# Side-chain swaps in a nanobody against aspartate 1-decarboxylase

The target was bacterial aspartate 1-decarboxylase.

Target sequence: MLFQILKSKIHRALVTDANVDYEGSVTLDLDLMEAAGLMTHEMVHIWDVTTGDRLYTYVMLPAPRGSGTVCINGSAAHRIKKGHIVILTSFVNLTLEEYKTHKAKKVLVDKNNKIVKVKEE

Starting nanobody, numbered sequentially along the chain: QVQLQESGGGLVQAGGSLRLSCAASGSIFNIIIMDWDRQAPGKQRELVATITSDGRTYYADSVKGRFTISRDNAKNTVYLQMNSLKPEDTAVYYCNALAWVTKRVAERYWGQGTQVTVSS

Computed backbone of the complex, before any changes:
């Protein structure tokens, strides 16, 4: 039996751009991807703190390290706009045995999406 | 606690060079990333250069080709070599590092900053 468990969370990141006309995805600073354990094309949920909206998409090829990029591409940009605050979450399917030693990565950022703290819990 | 100590700032004429140093000390398991940021009066702080623990680097477009970040792992020290300096490089330069301070917690630490002034 597999359980869907939180793998990582990027807490309260600033949306730096939103482009309706691009292929649906989210483009992230490579620092954020590495801290959250996110791979290109991995599914990610986006919870908009500003509006209460929730959606999911996939992670695009990385933006440059240290850029602070959180760019919403495609139809999600009708809902999630530049300047919004979002939580990005990812999940992993674990057996009960794997769950017993699992620790989720929680990434906290400042107003420029620079990583302030990473916790594994 | 992790402490960062910058040095090497000062006054230089346009076209000149400076080398900034940042030494890290304290309770560190592993430094993940060391950065140089800068803030000019009335402007937002901006990233200048990044170096990861395995030596990968990134530079802001405004300094690419003129600045070089490097590290000495034995000394826990990061350097910023700044060549071909321009008046627009005038700012307070801040060293900062993301470091594992326990096996499960990493935090970002900031130095106090060092003034770089480039005169015409």
């Amino acid at each position: 039996m597999l359980f869907q468990i939180l793998k990582s969370k990027i807490h309260r990141a600033l949306v730096t751009d939103a482009n309706v006309d691009y292929e649906g995805s989210v483009t992230l600073d490579l620092d954020l991807m590495e801290a959250a354990g996110l791979m290109t094309h991995e599914m990610v949920h986006i919870w908009d703190v500003t509006t209460g909206d929730r959606l999911y998409t996939y992670v695009m090829l990385p933006a440059p390290r240290g850029s602070g990029t959180v760019c919403i591409n495609g139809s999600a940009a009708h809902r999630i706009k530049k300047g919004h605050i979002v939580i990005l979450t990812s999940f992993v399917n674990l057996t009960l045995e794997e769950y017993k030693t699992h620790k989720a990565k929680k990434v906290l950022v400042d107003k420029n999406n620079k990583i302030v703290k990473v916790k594994e819990e | 606690q992790v402490q960062l100590q910058e040095s090497g700032g000062g006054l230089v004429q346009a076209g000149g060079s400076l080398r900034l140093s940042c030494a890290a000390s304290g309770s560190i398991f592993n430094i993940i990333i060391m950065d140089w940021d800068r803030q000019a009066p009335g402007k937002q702080r901006e990233l200048v250069a990044t170096i990861t623990s395995d030596g990968r680097t990134y530079y802001a477009d405004s300094v690419k080709g003129r600045f070089t970040i490097s590290r000495d792992n034995a000394k826990n020290t990061v350097y910023l070599q700044m060549n071909s300096l321009k008046p627009e490089d005038t700012a307070v330069y801040y060293c900062n590092a993301l470091a594992w301070v326990t096996k499960r917690v990493a935090e970002r630490y900031w130095g106090q900053g060092t003034q770089v002034t480039v005169s015409s």

Every structure and every effect on binding described here was computed, not measured.

## Ala106 to Glu

Swapping the binder's Ala106 to Glu was predicted to be highly detrimental to binding, relative to the starting design. In CDR3, Ala106 had made a backbone-to-backbone hydrogen bond with Val118, in a strand of the target. With glutamate, no reliable pose emerged. Such pairing holds two chains close together, so there may have been no room for a longer side chain.

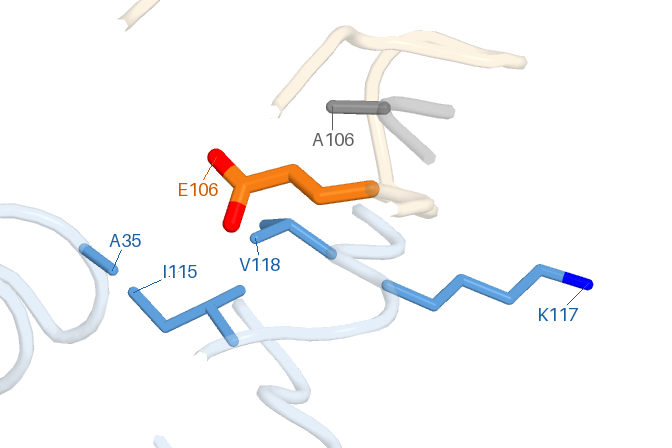
Ala106 to Glu laid onto the earlier pose, with the old side chain gray, the new one orange, and target residues including Ile115, Lys117 and Val118 blue. Each close-up shows one of several predicted models, with close polar atoms joined by dashes; the discussion ignores those that don't recur across predictions.

## Ile32 to Lys

With Ile32 swapped to Lys, the nanobody was expected to bind more tightly, and this variant became the incumbent. Neither side chain at this CDR1 position kept a steady contact with the target. Elsewhere, the binder's Trp100 gained packing against target Val118, while its Val105 lost packing against target Lys117. Any benefit was presumably indirect, and the contacts did not explain it.

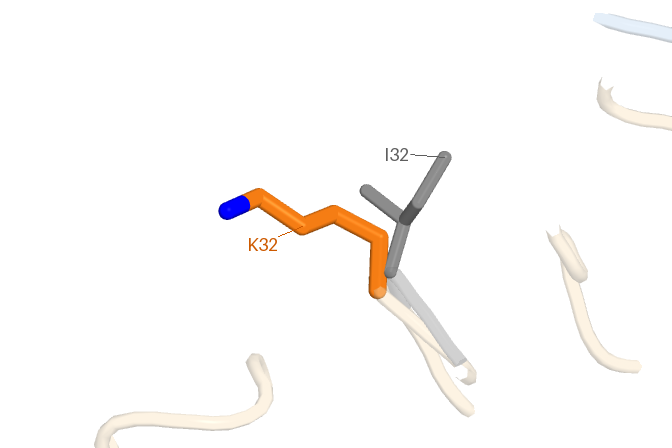
Ile32 to Lys, with no target residue near enough to be drawn.

## Asp54 to Gly

Once Asp54 was changed to Gly, the modelled interaction stayed about as strong as the incumbent's. This CDR2 position had no lasting contact with the target before or after, which probably explains why losing the carboxylate mattered so little. The swap was not carried forward.

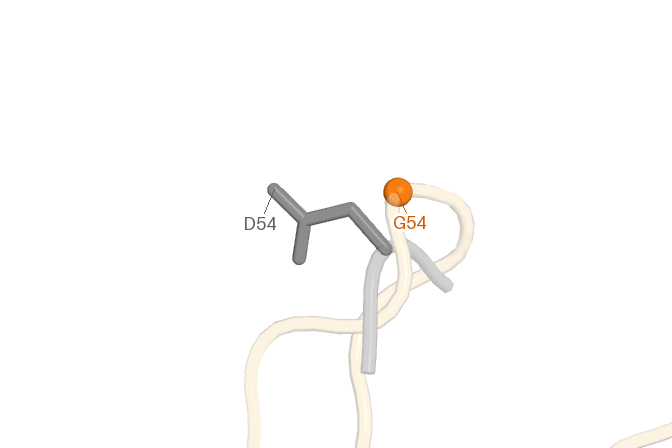
Asp54 to Gly, with no target residue within drawing range.

## Glu107 to Asp

Shortening Glu107 to Asp weakened predicted binding severely. The CDR3 glutamate had both packed against target Lys117 and formed a salt bridge with it. Aspartate kept the salt bridge but lost the packing, so charge alone was evidently not enough. The extra methylene may have let the side chain lie along the lysine without straining the paired backbone on either side.

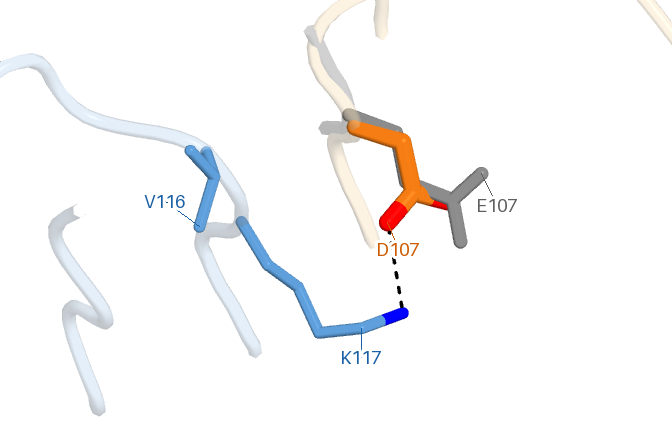
Glu107 to Asp beside target Val116 and Lys117.

## Arg108 to Leu

For Arg108 to Leu, the computed verdict was a heavy loss. This CDR3 arginine had packed against target Lys114 and Val116, hydrogen-bonded to the backbone of Ile115, and paired its own backbone with that of Val116. The leucine variant could not be placed on the target with confidence. Although the swap removed a positive charge near Lys114, arginine's reach and hydrogen bonding apparently counted for much more.

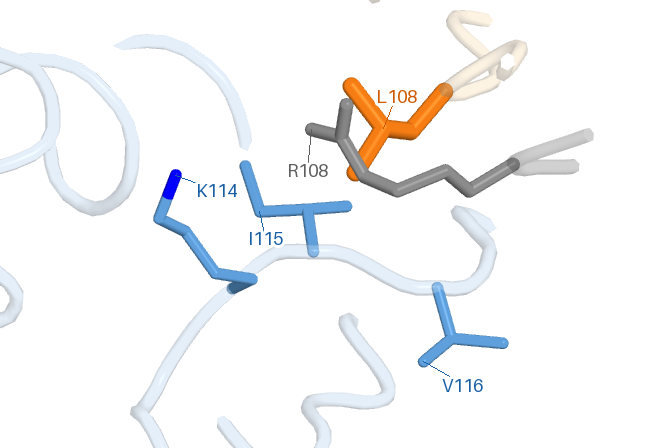
Arg108 to Leu with target Lys114, Ile115 and Val116.

## Tyr58 to Phe

Replacing Tyr58 with Phe was likely neutral for binding, and the incumbent stood. In CDR2, the tyrosine had rested on Pro64 in a target loop, while phenylalanine rested on both Pro64 and Arg65. The hydroxyl seemed dispensable, and the additional packing brought no clear advantage.

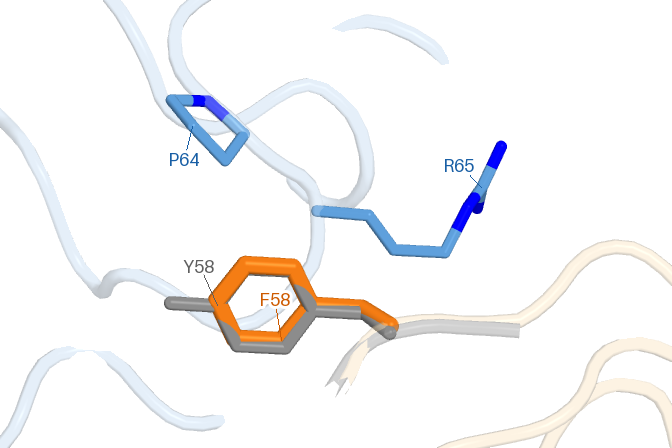
Tyr58 to Phe next to target Pro64 and Arg65.

## Leu98 to Ile

With Leu98 changed to Ile, the binder was expected to hold the target less tightly. Both versions of this CDR3 residue packed against target Ile115, so the contacts alone did not account for the drop. Isoleucine branches closer to the backbone, and its shape may have fitted this hydrophobic spot less well.

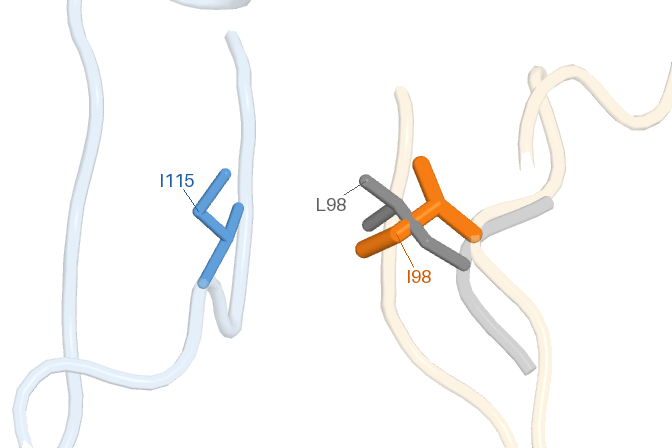
Leu98 to Ile against target Ile115.

## Arg108 to Ile

Once Arg108 was swapped to Ile, the predicted interaction was badly undermined. As with leucine, no dependable pose remained to compare with arginine's contacts along target Lys114, Ile115 and Val116. Two aliphatic replacements had now fared alike, suggesting that hydrophobic bulk could not stand in for a long side chain that donates hydrogen bonds.

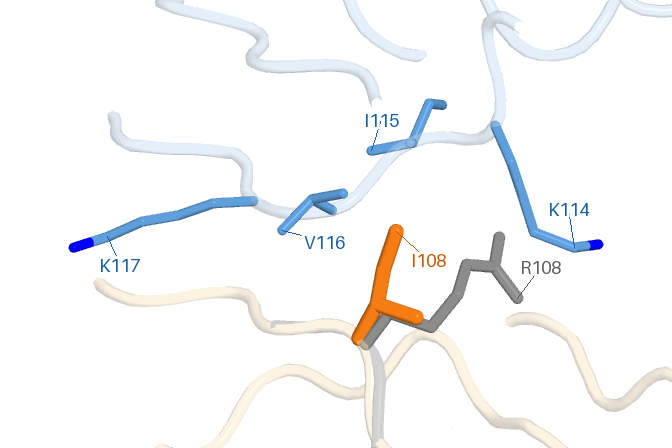
Arg108 to Ile laid onto the earlier pose, with target Lys114, Ile115, Val116 and Lys117.

## Arg104 to Asn

Changing Arg104 to Asn left predicted binding essentially as it was, and the swap was not kept. This CDR3 arginine had packed against target Lys103 and Glu120 and made a backbone-to-backbone hydrogen bond with Glu120. Asparagine retained both contacts with Glu120 and hydrogen-bonded to Lys103. The backbone pairing, common to both, probably mattered more than the side chain.

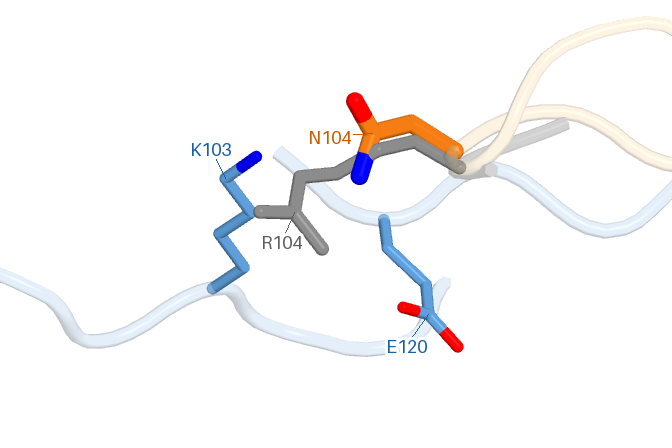
Arg104 to Asn near target Lys103 and Glu120.

## Ala106 to Phe

Ala106 to Phe came out of the calculation as a major loss. Where alanine had paired its backbone with target Val118, phenylalanine gave no trustworthy pose. Since an acidic and an aromatic replacement both disrupted the modelled complex, size was the likelier problem than charge.

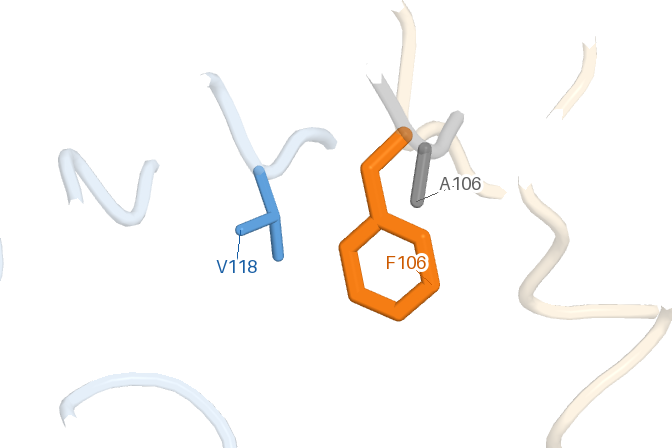
Ala106 to Phe laid onto the earlier pose beside target Val118.

## Arg104 to Asp

Swapping Arg104 to Asp was likely to make little difference to binding, and the incumbent stayed. Aspartate packed against target Lys103, as arginine had, and added a salt bridge to it, but also brought a negative charge close to target Glu120. The backbone hydrogen bond to Glu120 survived again. Between oppositely charged neighbours, either sign may gain about as much as it gives up.

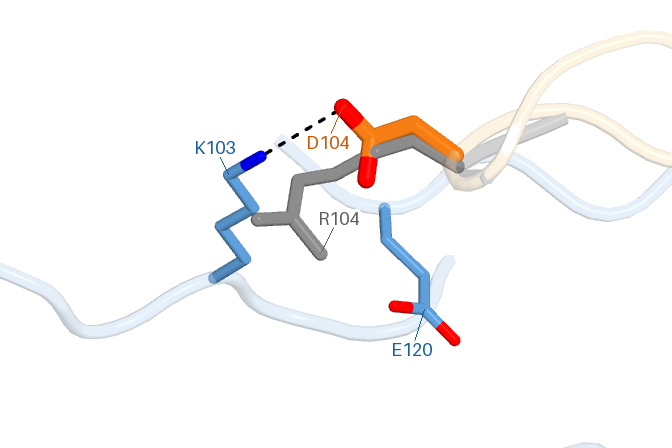
Arg104 to Asp with target Lys103 and Glu120.

## Arg56 to Ser

With Arg56 swapped to Ser, tighter binding was expected, and the variant, which also carried Lys32, became the incumbent. The CDR2 arginine had formed a salt bridge with target Glu34 but sat close to the like charge of target Arg65. Serine gave up the bridge and only grazed Arg65, and the binder's Thr50 lost its packing on that residue. Relief of the repulsion plausibly outweighed both losses.

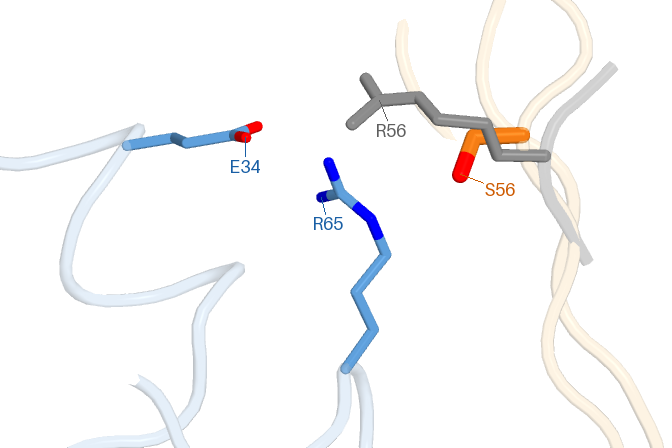
Arg56 to Ser with target Glu34 and Arg65.

## Asp35 to Gln

Once the binder's Asp35 became Gln, the modelled interaction was greatly weakened. This CDR1 aspartate had formed a salt bridge with target Lys114, whereas glutamine offered only a hydrogen bond. Other contacts shifted too: the binder's Thr52 and Tyr58 lost their packing on target Arg65 and Pro64, respectively, while its Thr50 and Val105 regained theirs on Arg65 and Lys117. The lysine appeared to need a charged partner, though glutamine's extra length may also have disturbed the fit.

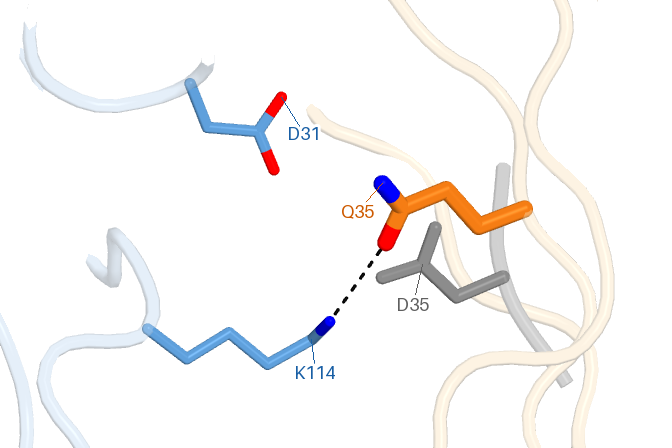
Asp35 to Gln with target Asp31 and Lys114.

## Tyr58 to Asn

Changing Tyr58 to Asn strengthened predicted binding, and this variant took over as the incumbent. Tyrosine had packed on target Pro64, but asparagine packed on Arg65 and hydrogen-bonded to its backbone. The binder's Ser56 now also hydrogen-bonded to and packed against Arg65, and its Thr50 returned to that residue. Meanwhile, binder Glu107 lost its salt bridge to target Lys117.

The small amide seemed to let CDR2 settle around Arg65, with a backbone hydrogen bond that neither aromatic residue had made. Asparagine was tried only with Ser56 present, so its benefit may have depended on that neighbour.

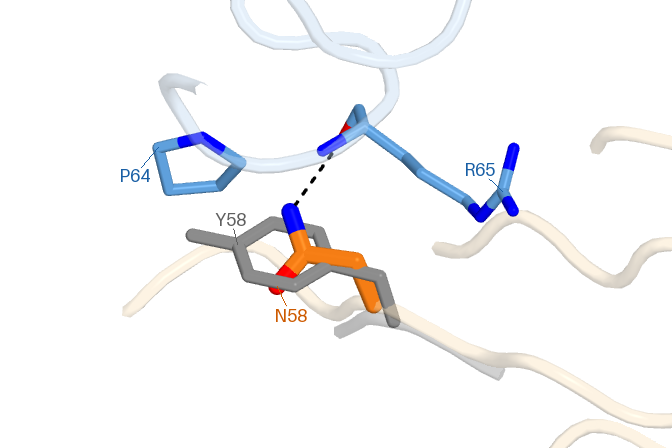
Tyr58 to Asn with target Pro64 and Arg65.

## Asn96 to Val

The predicted verdict on Asn96 to Val was a steep loss, and the incumbent was retained. At the base of CDR3, asparagine had only brushed target Lys114, yet the valine variant had no convincing pose. So light a contact did not explain the result. A branched, nonpolar residue may have upset the loop's base or the polar surroundings of the lysine.

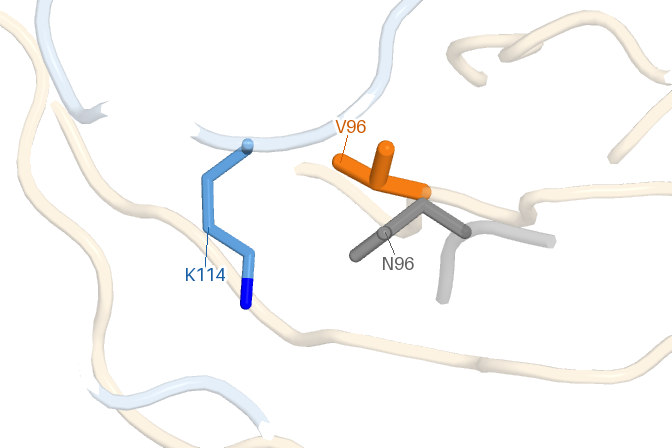
Asn96 to Val near target Lys114.

## The resulting design

The best design carried Ile32 to Lys, Arg56 to Ser and Tyr58 to Asn. It was predicted to bind far better than the starting nanobody, with a confidently modelled interface.

Final sequence: QVQLQESGGGLVQAGGSLRLSCAASGSIFNIKIMDWDRQAPGKQRELVATITSDGSTNYADSVKGRFTISRDNAKNTVYLQMNSLKPEDTAVYYCNALAWVTKRVAERYWGQGTQVTVSS

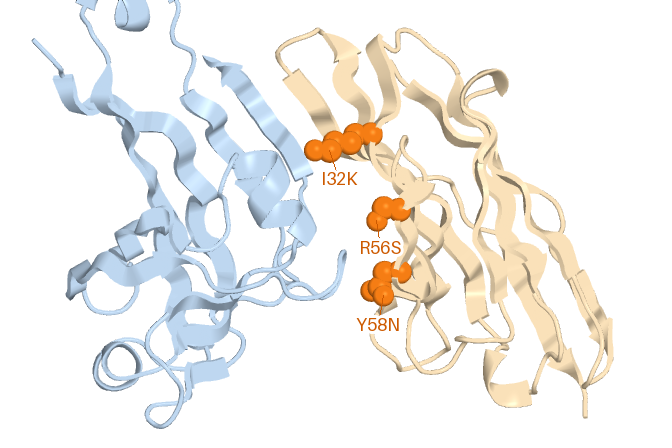
The final complex, with the target pale blue, the binder pale orange and the side chains that differ from the start as orange spheres.

## What the predictions favored for this target

The predictions favored a CDR3 that paired with the target's C-terminal strand, with the backbones of binder residues 104, 106 and 108 bonded to Glu120, Val118 and Val116, respectively. Position 106 did best with small alanine and 108 with long, hydrogen-bonding arginine, while 104 accepted positive, neutral or negative polar side chains. Position 107 preferred glutamate to aspartate, even though its salt bridge was absent from the final model. Binder Leu98 and Trp100 supplied hydrophobic packing on target Ile115 and Val118.

Target Lys114 was held by salt bridges from binder Asp35 and framework Asp37, with binder Trp110 packed against it. Around target Arg65, the models favored small, uncharged polar residues, with Ser56 and Asn58 joining Thr50 and Thr52 in CDR2. Binder Leu47 and Ile33 added packing on target Gly66 and Asp31, and lysine was preferred to isoleucine at binder position 32 without a steady contact of its own.

The changes to avoid, by these predictions, were bulk at binder position 106, aliphatic residues at 108, a shorter acid at 107, a neutral amide at 35, branching next to the backbone at 96 or 98, and a positive charge at 56 facing the target's Arg65.